# Substitutions in a minibinder against a thrombospondin-like N-terminal domain

The target is a thrombospondin-like N-terminal domain-containing protein from Gnathostomata.

Target sequence: QSRCGFSACNYLSLVSTAEPADILKILDFASFPEGIEKTTGMCEPRRSSKGADVAYKVRKEAQLSAPTKQIYPKSPFPENFSILTTLRAKKGRGSFLLSIYNEQGIQQLGVEIGRSPIFLYEDQTGKPSAENYPVFNGINLADGKWHRIAISVHKKTVTLILDCKKKSTKALERSKRPVVDTNGIFVFGTRILDEDVFEVRAVGGWREGGGGVGLNHQMQGRH

Starting binder sequence: MIISAIRIIPLDAPEAAKIFLDFFSDFLSALSSSDDDDDDDDDDEERRRLFLRLFSWYVSIISS

This is the structural model for those sequences.
């Protein structure tokens, strides 16, 4: 009678809940890969801190990537999520903090740090399109100061919270069941498409304003 | 760029609210520090109210 319960364990709930993911740990920043240097964090020493004493200087030469499966190996990429980051960025410089590319090499998620941060998000249906990416006008994250930033995606909105003081919510016109592919790679810092655009600009002036609109159309107006 | 943290937190993770609270703990510490004088109640109270509104909002989206 009570033995009937044993069969239930073979139906291990394969419902794998997406778990919080630490990008610096996944990319093994503590091993100081090329372009990464140890430096002083935001806060003075105290009895508890989430990396406040340790920070990493990311040089422009750093190119850090890994399979996106390392973030969510057993689950889909979460539909609703927050990106929490503590950083200090040089004045006036725009760059992607984090980029996720699908298996076909198309960028589906990107967080651009700058004077007006951009949240690049395209689901499997191409929504939103590049002209509708949320732009957080006037929330300058590249002012040379330390910031704690939360970017929260919930249903059809994205909200940027800066230093627990400013909150800005934008529409995110993604489809009803949006998917971010986990079979590609994610990139921290310099993104592959930016490298291509940079190389064209360095060699031939990039045919300014035109020629580089292929897979990188969401960024042509920003370079 | 200098970075000390970057994490992706699913909103349906059981620990999402706690992670959010801990992430902005500097504002909680600042509120505690400001109690020394009890002070310029305007600044402290405004920061406390703003944080509480942000936390309530975050909990509400986690719950939906």
């Amino acid at each position: 009678q009570s033995r009937c319960g044993f069969s239930a364990c073979n139906y291990l709930s394969l419902v794998s809940t997406a778990e919080p993911a630490d990008i610096l740990k996944i990319l093994d920043f503590a091993s100081f890969p090329e372009g990464i240097e140890k430096t002083t964090g935001m806060c003075e020493p105290r009895r508890s801190s989430k990396g406040a004493d340790v920070a990493y200087k990311v040089r422009k030469e750093a190119q850090l990537s890994a399979p996106t499966k390392q973030i969510y190996p057993k689950s889909p990429f979460p539909e609703n999520f927050s990106i929490l980051t503590t950083l200090r960025a040089k004045k006036g410089r725009g760059s992607f903090l984090l980029s996720i590319y699908n298996e076909q090499g198309i960028q589906q998620l990107g967080v651009e740090i700058g004077r007006s941060p951009i949240f690049l998000y395209e689901d499997q249906t191409g929504k939103p399109s590049a002209e509708n990416y949320p732009v957080f006008n006037g929330i300058n994250l590249a002012d040379g100061k330390w910031h704690r930033i939360a970017i929260s995606v919930h249903k059809k909105t994205v909200t940027l919270i800066l230093d627990c003081k400013k909150k800005s919510t934008k529409a995110l016109e993604r489809s009803k069941r949006p998917v971010v592919d986990t079979n590609g790679i994610f990139v921290f810092g310099t993104r592959i498409l930016d490298e291509d655009v940079f190389e064209v600009r360095a060699v031939g002036g990039w045919r300014e304003g035109g020629g580089g609109v292929g897979l990188n159309h969401q960024m042509q107006g920003r370079h | 760029m200098i970075i000390s943290a970057i994490r992706i937190i699913p909103l349906d993770a059981p620990e999402a609210a706690k992670i959010f609270l801990d992430f902005f703990s500097d504002f909680l510490s600042a509120l505690s520090s400001s109690d020394d004088d009890d002070d310029d109640d305007d600044d402290d109270e405004e920061r406390r109210r703003l944080f509480l509104r942000l936390f309530s909002w975050y909990v509400s989206i986690i719950s939906s």

All structures and binding outcomes here are computed predictions, not measurements.

## F23P, D26E and F27Y

These substitutions fall in the binder's first helix. F23 lies against target L84, T85, R148 and I149, D26 grazes target R148, and F27 meets target D163 and C164.

The design scores far below the starting sequence, which remains the incumbent. None of the new residues holds a steady contact, and the binder shifts. Proline probably disrupts the helix, though its effect is not isolated.

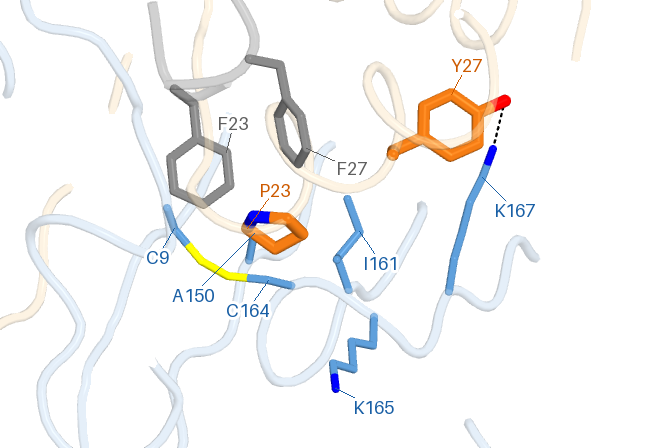
F23P and F27Y near target I161 and C164, with the old binder overlaid on the new pose, old side chains gray, new ones orange and target residues blue. Only one of the repeated predictions is pictured each time, with dashes for its possible hydrogen bonds; the discussion ignores those that don't recur across predictions.

## M1L, P10G and F27H

At opposite ends of the binder's strand, M1 touches target V58, L97 and F188, and P10 sits among target A18, E19, P20, Y72 and P78. Binder F27 borders target D163 and C164.

This combination is predicted to bind worse. L1 trades target L97 and F188 for L87, G10 makes only glancing contacts, and H27 meets target R148 and D163. Lost nonpolar packing at both strand ends may be responsible.

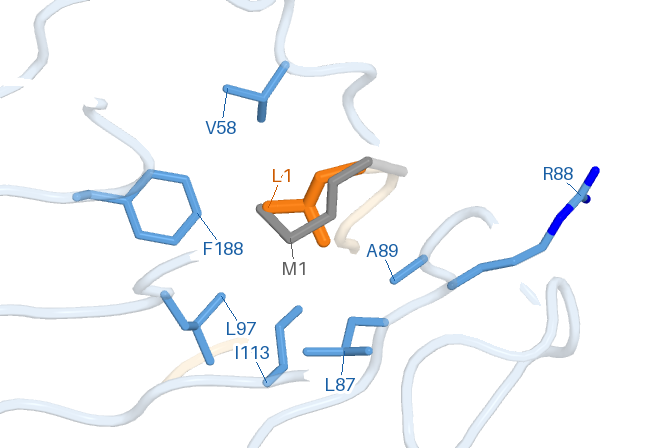
M1L beside target V58, L87, L97 and F188.

## I6L

Midway along the binder's strand, I6 occupies a hydrophobic pocket formed by target I23, L24, I83, T85, L97, L98 and F188.

The substitution is predicted to be neutral and is not kept. Leucine loses target I83, T85 and L98 but retains the others, along with the backbone hydrogen bond to I23. Its similar size and hydrophobicity seem sufficient.

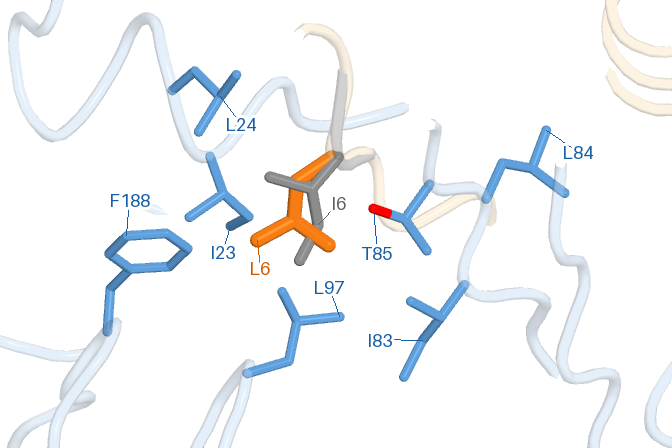
I6L among target I23, L24, L97 and F188.

## P10F

Binder P10 nestles between the target's A18–P20 loop and its Y72 and P78.

Phenylalanine here is expected to reduce affinity sharply. Of those target residues it keeps only Y72 and P78, and binder A13 and E15 also lose target P20. Proline's compact, rigid ring may shape the end of the strand in a way that neither a bulky residue nor flexible glycine can.

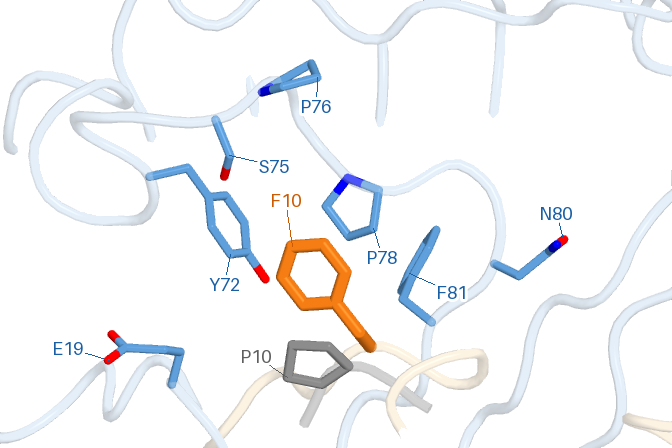
P10F near target E19, Y72 and P78.

## A5T, F23Q and D26F

Binder A5 hydrogen-bonds through its backbone to target T85 and T86. In the first helix, F23 covers the patch around target L84 and R148, whose edge D26 brushes.

The result falls far below the incumbent. T5 adds a hydrogen bond to the backbone of target T86, but Q23 leaves its patch, F26 finds no stable partner, and the pose changes. Losing the phenyl ring at 23 plausibly unseats the helix.

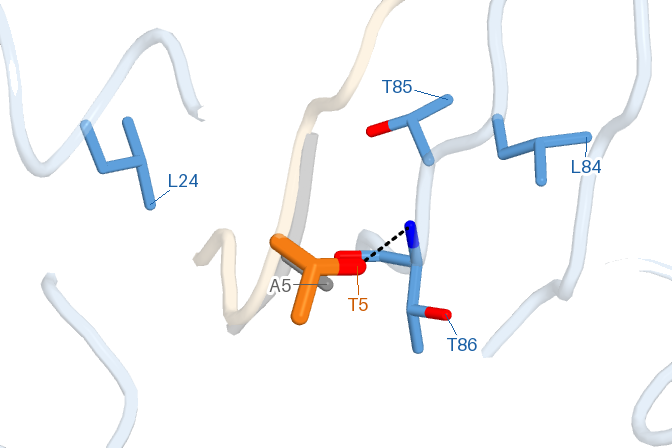
A5T alongside target T85 and T86.

## A5S, I6L and A13H

In the incumbent, A5 pairs with target T86, I6 fills the hydrophobic pocket, and the loop residue A13 rests on target P20.

Predicted binding hardly changes, so the incumbent stays. S5 adds hydrogen bonds to target T86, H13 bonds to target E19, and L6 again touches less of the pocket. Elsewhere, binder Y58 loses target S82. Gains and losses may cancel.

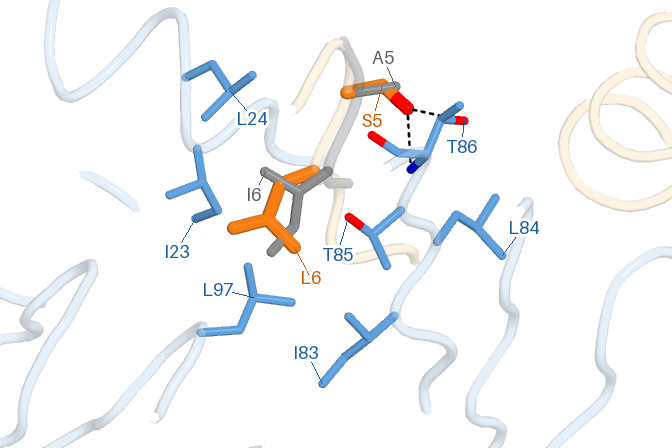
I6L and A5S with target I23, L24, T85 and T86.

## A5T

This design changes only binder A5, whose backbone bonds to target T85 and T86.

It scores level with the incumbent and is set aside. Threonine's hydroxyl bonds to target T86, perhaps only repaying the cost of shedding water. This neutrality points to F23Q, D26F or both as the source of the earlier large drop.

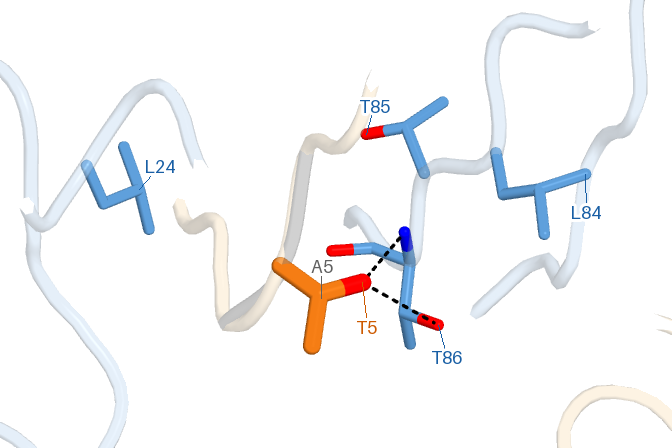
A5T near target L24, T85 and T86.

## F24W, F27V and Y58H

Binder F24 contacts target R148, A150, I161 and C164, and F27 adjoins target D163 and C164. In the second helix, Y58 hydrogen-bonds to target S82.

Together the substitutions are predicted to be neutral, and none is carried forward. W24 gives up target R148 while V27 picks it up, and H58 bonds to target S82 and S152. Much the same surface stays covered, which may explain the tolerance.

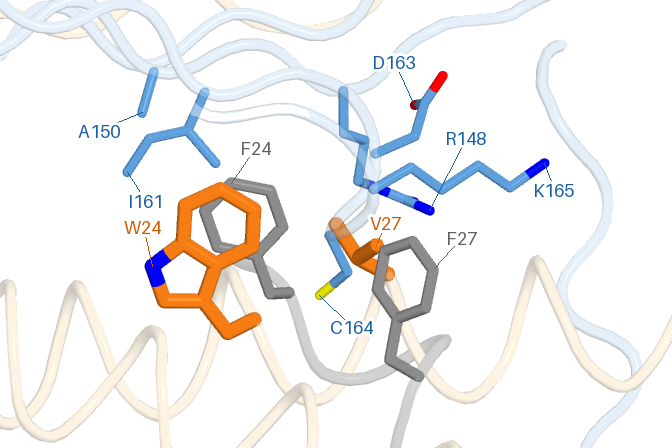
F24W and F27V facing target R148, I161 and C164.

## I6W, I19E and I61V

Three binder isoleucines change: I6 in the pocket, I19 against target P20, and I61 against target H154.

The design is predicted to bind much worse. W6 keeps the pocket contacts and reaches target V111, E19 only skims target P20, and V61 loses a backbone hydrogen bond to target H154. Tryptophan may crowd the pocket, or glutamate may suit a nonpolar site poorly. Extra contacts alone do not establish a better fit.

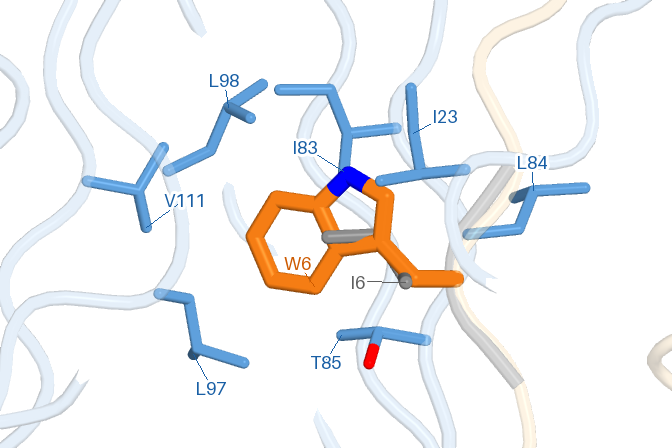
I6W surrounded by target I23, L97, L98 and V111.

## I2L, F27Y and I61T

Binder I2 lies against target T39, K57, R88 and W146. F27 touches target D163 and C164, and I61 leans on target H154.

This design scores above the incumbent and replaces it, carrying all three substitutions forward. L2 keeps most of the old contacts, Y27 reaches target M42 and R148, and T61 retains the backbone bond to target H154 while binder I62 takes over the packing. Tyrosine's longer reach could help, provided the helix stays seated, as it did not alongside F23P. No single substitution can be credited.

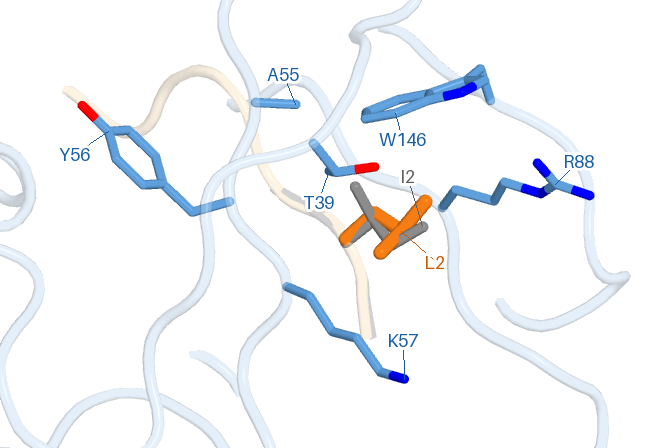
I2L beside target K57, R88 and W146.

## L50F

In the new incumbent's second helix, L50 touches only target K165.

Phenylalanine is expected to enhance affinity, and this design becomes the incumbent. F50 spreads across target I161, C164, K165, K166 and K167, while binder R47 gains a hydrogen bond to the backbone of target D163. Lysines have long nonpolar stems, so the broad ring probably covers surface that leucine could not reach.

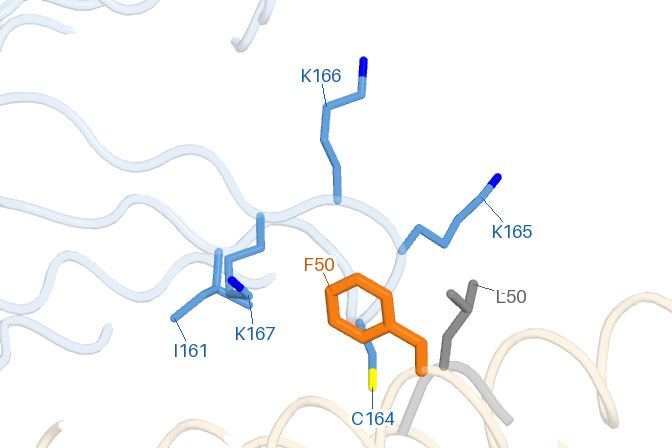
L50F against target I161 and C164–K167.

## I3F, I19W and F23W

Binder I3 touches target F188, I19 rests on target P20, and F23 meets target L84, T85 and R148.

Enlarging all three is predicted to be deleterious. W19 keeps target P20, and W23 adds target T86 and a bond to the I149 backbone. F3 now contacts target V58, L87, L97 and F188, but binder M1 loses its packing there. The new ring may simply displace a useful neighbor.

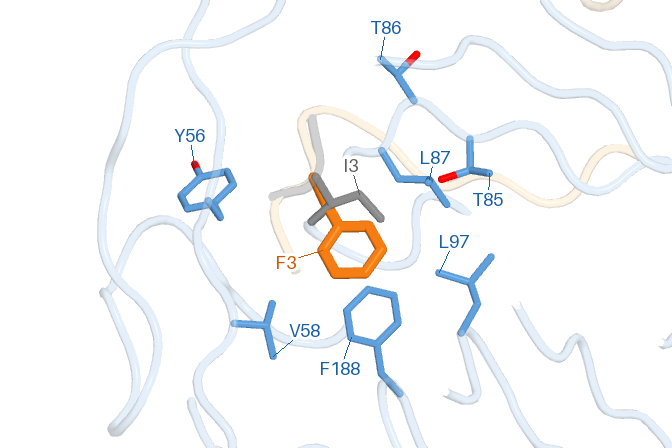
I3F among target V58, L87, L97 and F188.

## I3A, I9L and E15R

On the binder's strand, I3 contacts target F188, and I9 contacts target P20 and L84. The loop residue E15 also touches target P20.

A large loss of affinity is predicted. L9 preserves its contacts and R15 forms a salt bridge with target E19, but A3 keeps only its backbone bond to target Y56. Alanine likely leaves a hydrophobic gap that the salt bridge cannot offset.

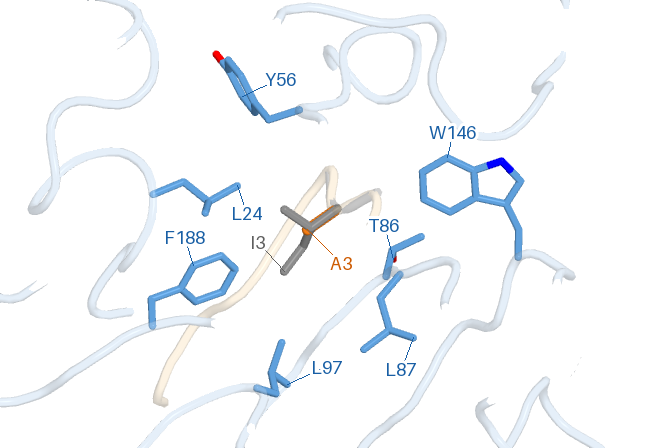
I3A near target Y56, L87 and F188.

## I6L, R7L and S29E

Binder I6 sits in the pocket, R7 lies along target A21 and D22, and S29 has no lasting contact.

The design scores about the same as the incumbent, which stays. L6 behaves as before, L7 meets target D22 and L84, and E29 reaches the target's R46 and R47. The backbone bonds at 6 and 7 survive, and the peripheral additions apparently contribute little.

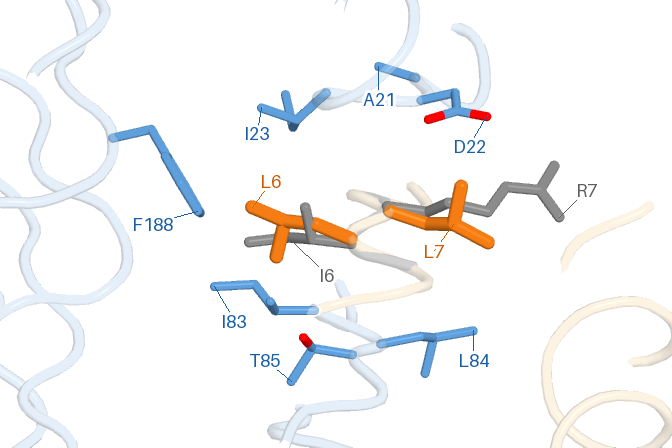
I6L and R7L with target D22, I23 and L84.

## M1R, L11E and F23Q

Binder M1 touches target V58, L97 and F188, L11 touches target N80, F81 and H154, and F23 touches target L84, T85 and R148.

These polar replacements are predicted to be strongly deleterious. Each makes hydrogen bonds: R1 to target S95 and G189, E11 to target H154, and Q23 to target T85 and I149. Each also surrenders packing, which the new bonds seem unable to replace.

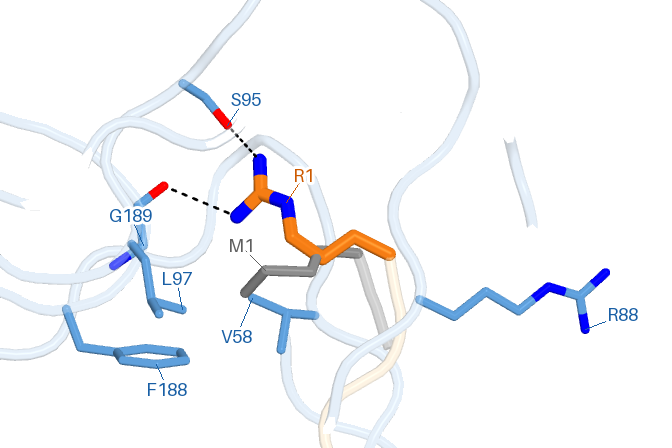
M1R beside target V58, S95 and G189.

## L11F, I19R and R47P

Binder L11 pairs its backbone with target N80, and I19 meets target P20. Binder R47 bonds to target D163 and lies against K165.

The design scores far below the incumbent. F11 loses the backbone bond, R19 and P47 make no consistent contact, and the binder moves. Bulk at 11, charge at 19 or proline in the second helix could each contribute.

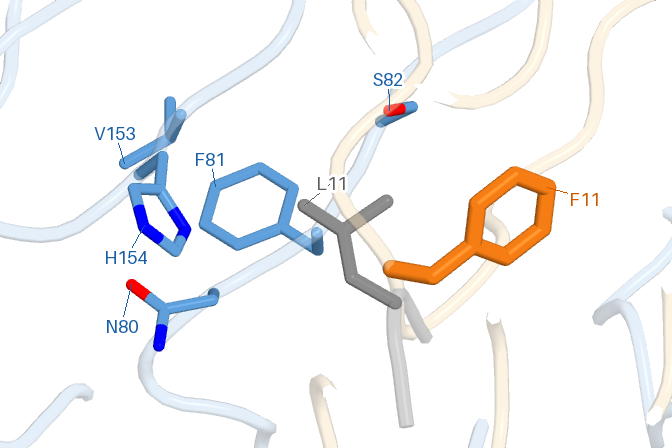
L11F near target N80, F81 and H154.

## I2L, F27Y, L50F and I61T together

The best design carries these four substitutions. It is predicted to bind far better than the start, and its interface is modelled with confidence.

Final binder sequence: MLISAIRIIPLDAPEAAKIFLDFFSDYLSALSSSDDDDDDDDDDEERRRFFLRLFSWYVSTISS

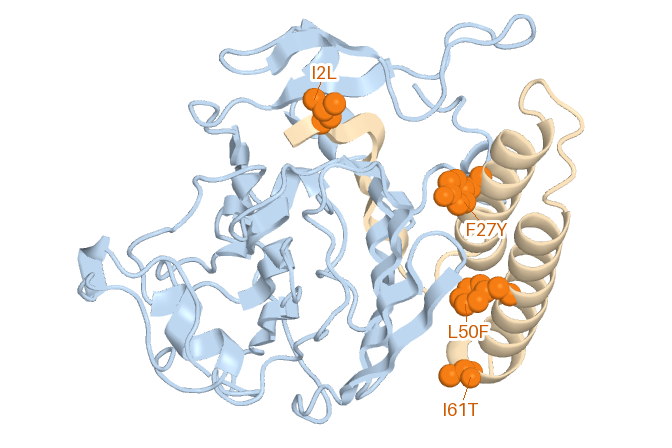
The final complex, with the target pale blue, the binder pale orange and the substituted side chains as orange spheres.

## What the predictions favor

The predictions favor a binder strand that hydrogen-bonds to the target's backbone and buries well-fitted nonpolar side chains: methionine at 1, isoleucine at 3, and isoleucine or leucine at 6. Proline at 10 has direct support, while the case for keeping binder M1, I3, L11 and I19 rests on combined substitutions.

On the binder's helices, they favor aromatic rings: F23 against target L84 and R148, and most clearly F50 across target I161 and C164–K167. Binder Y27 is favored in company with L2 and T61.

Designs fare worse when they make these nonpolar sites polar, greatly enlarge or shrink the strand's buried side chains, or put proline in a helix. Added hydrogen bonds and salt bridges bring little predicted benefit and do not rescue designs that lose this packing.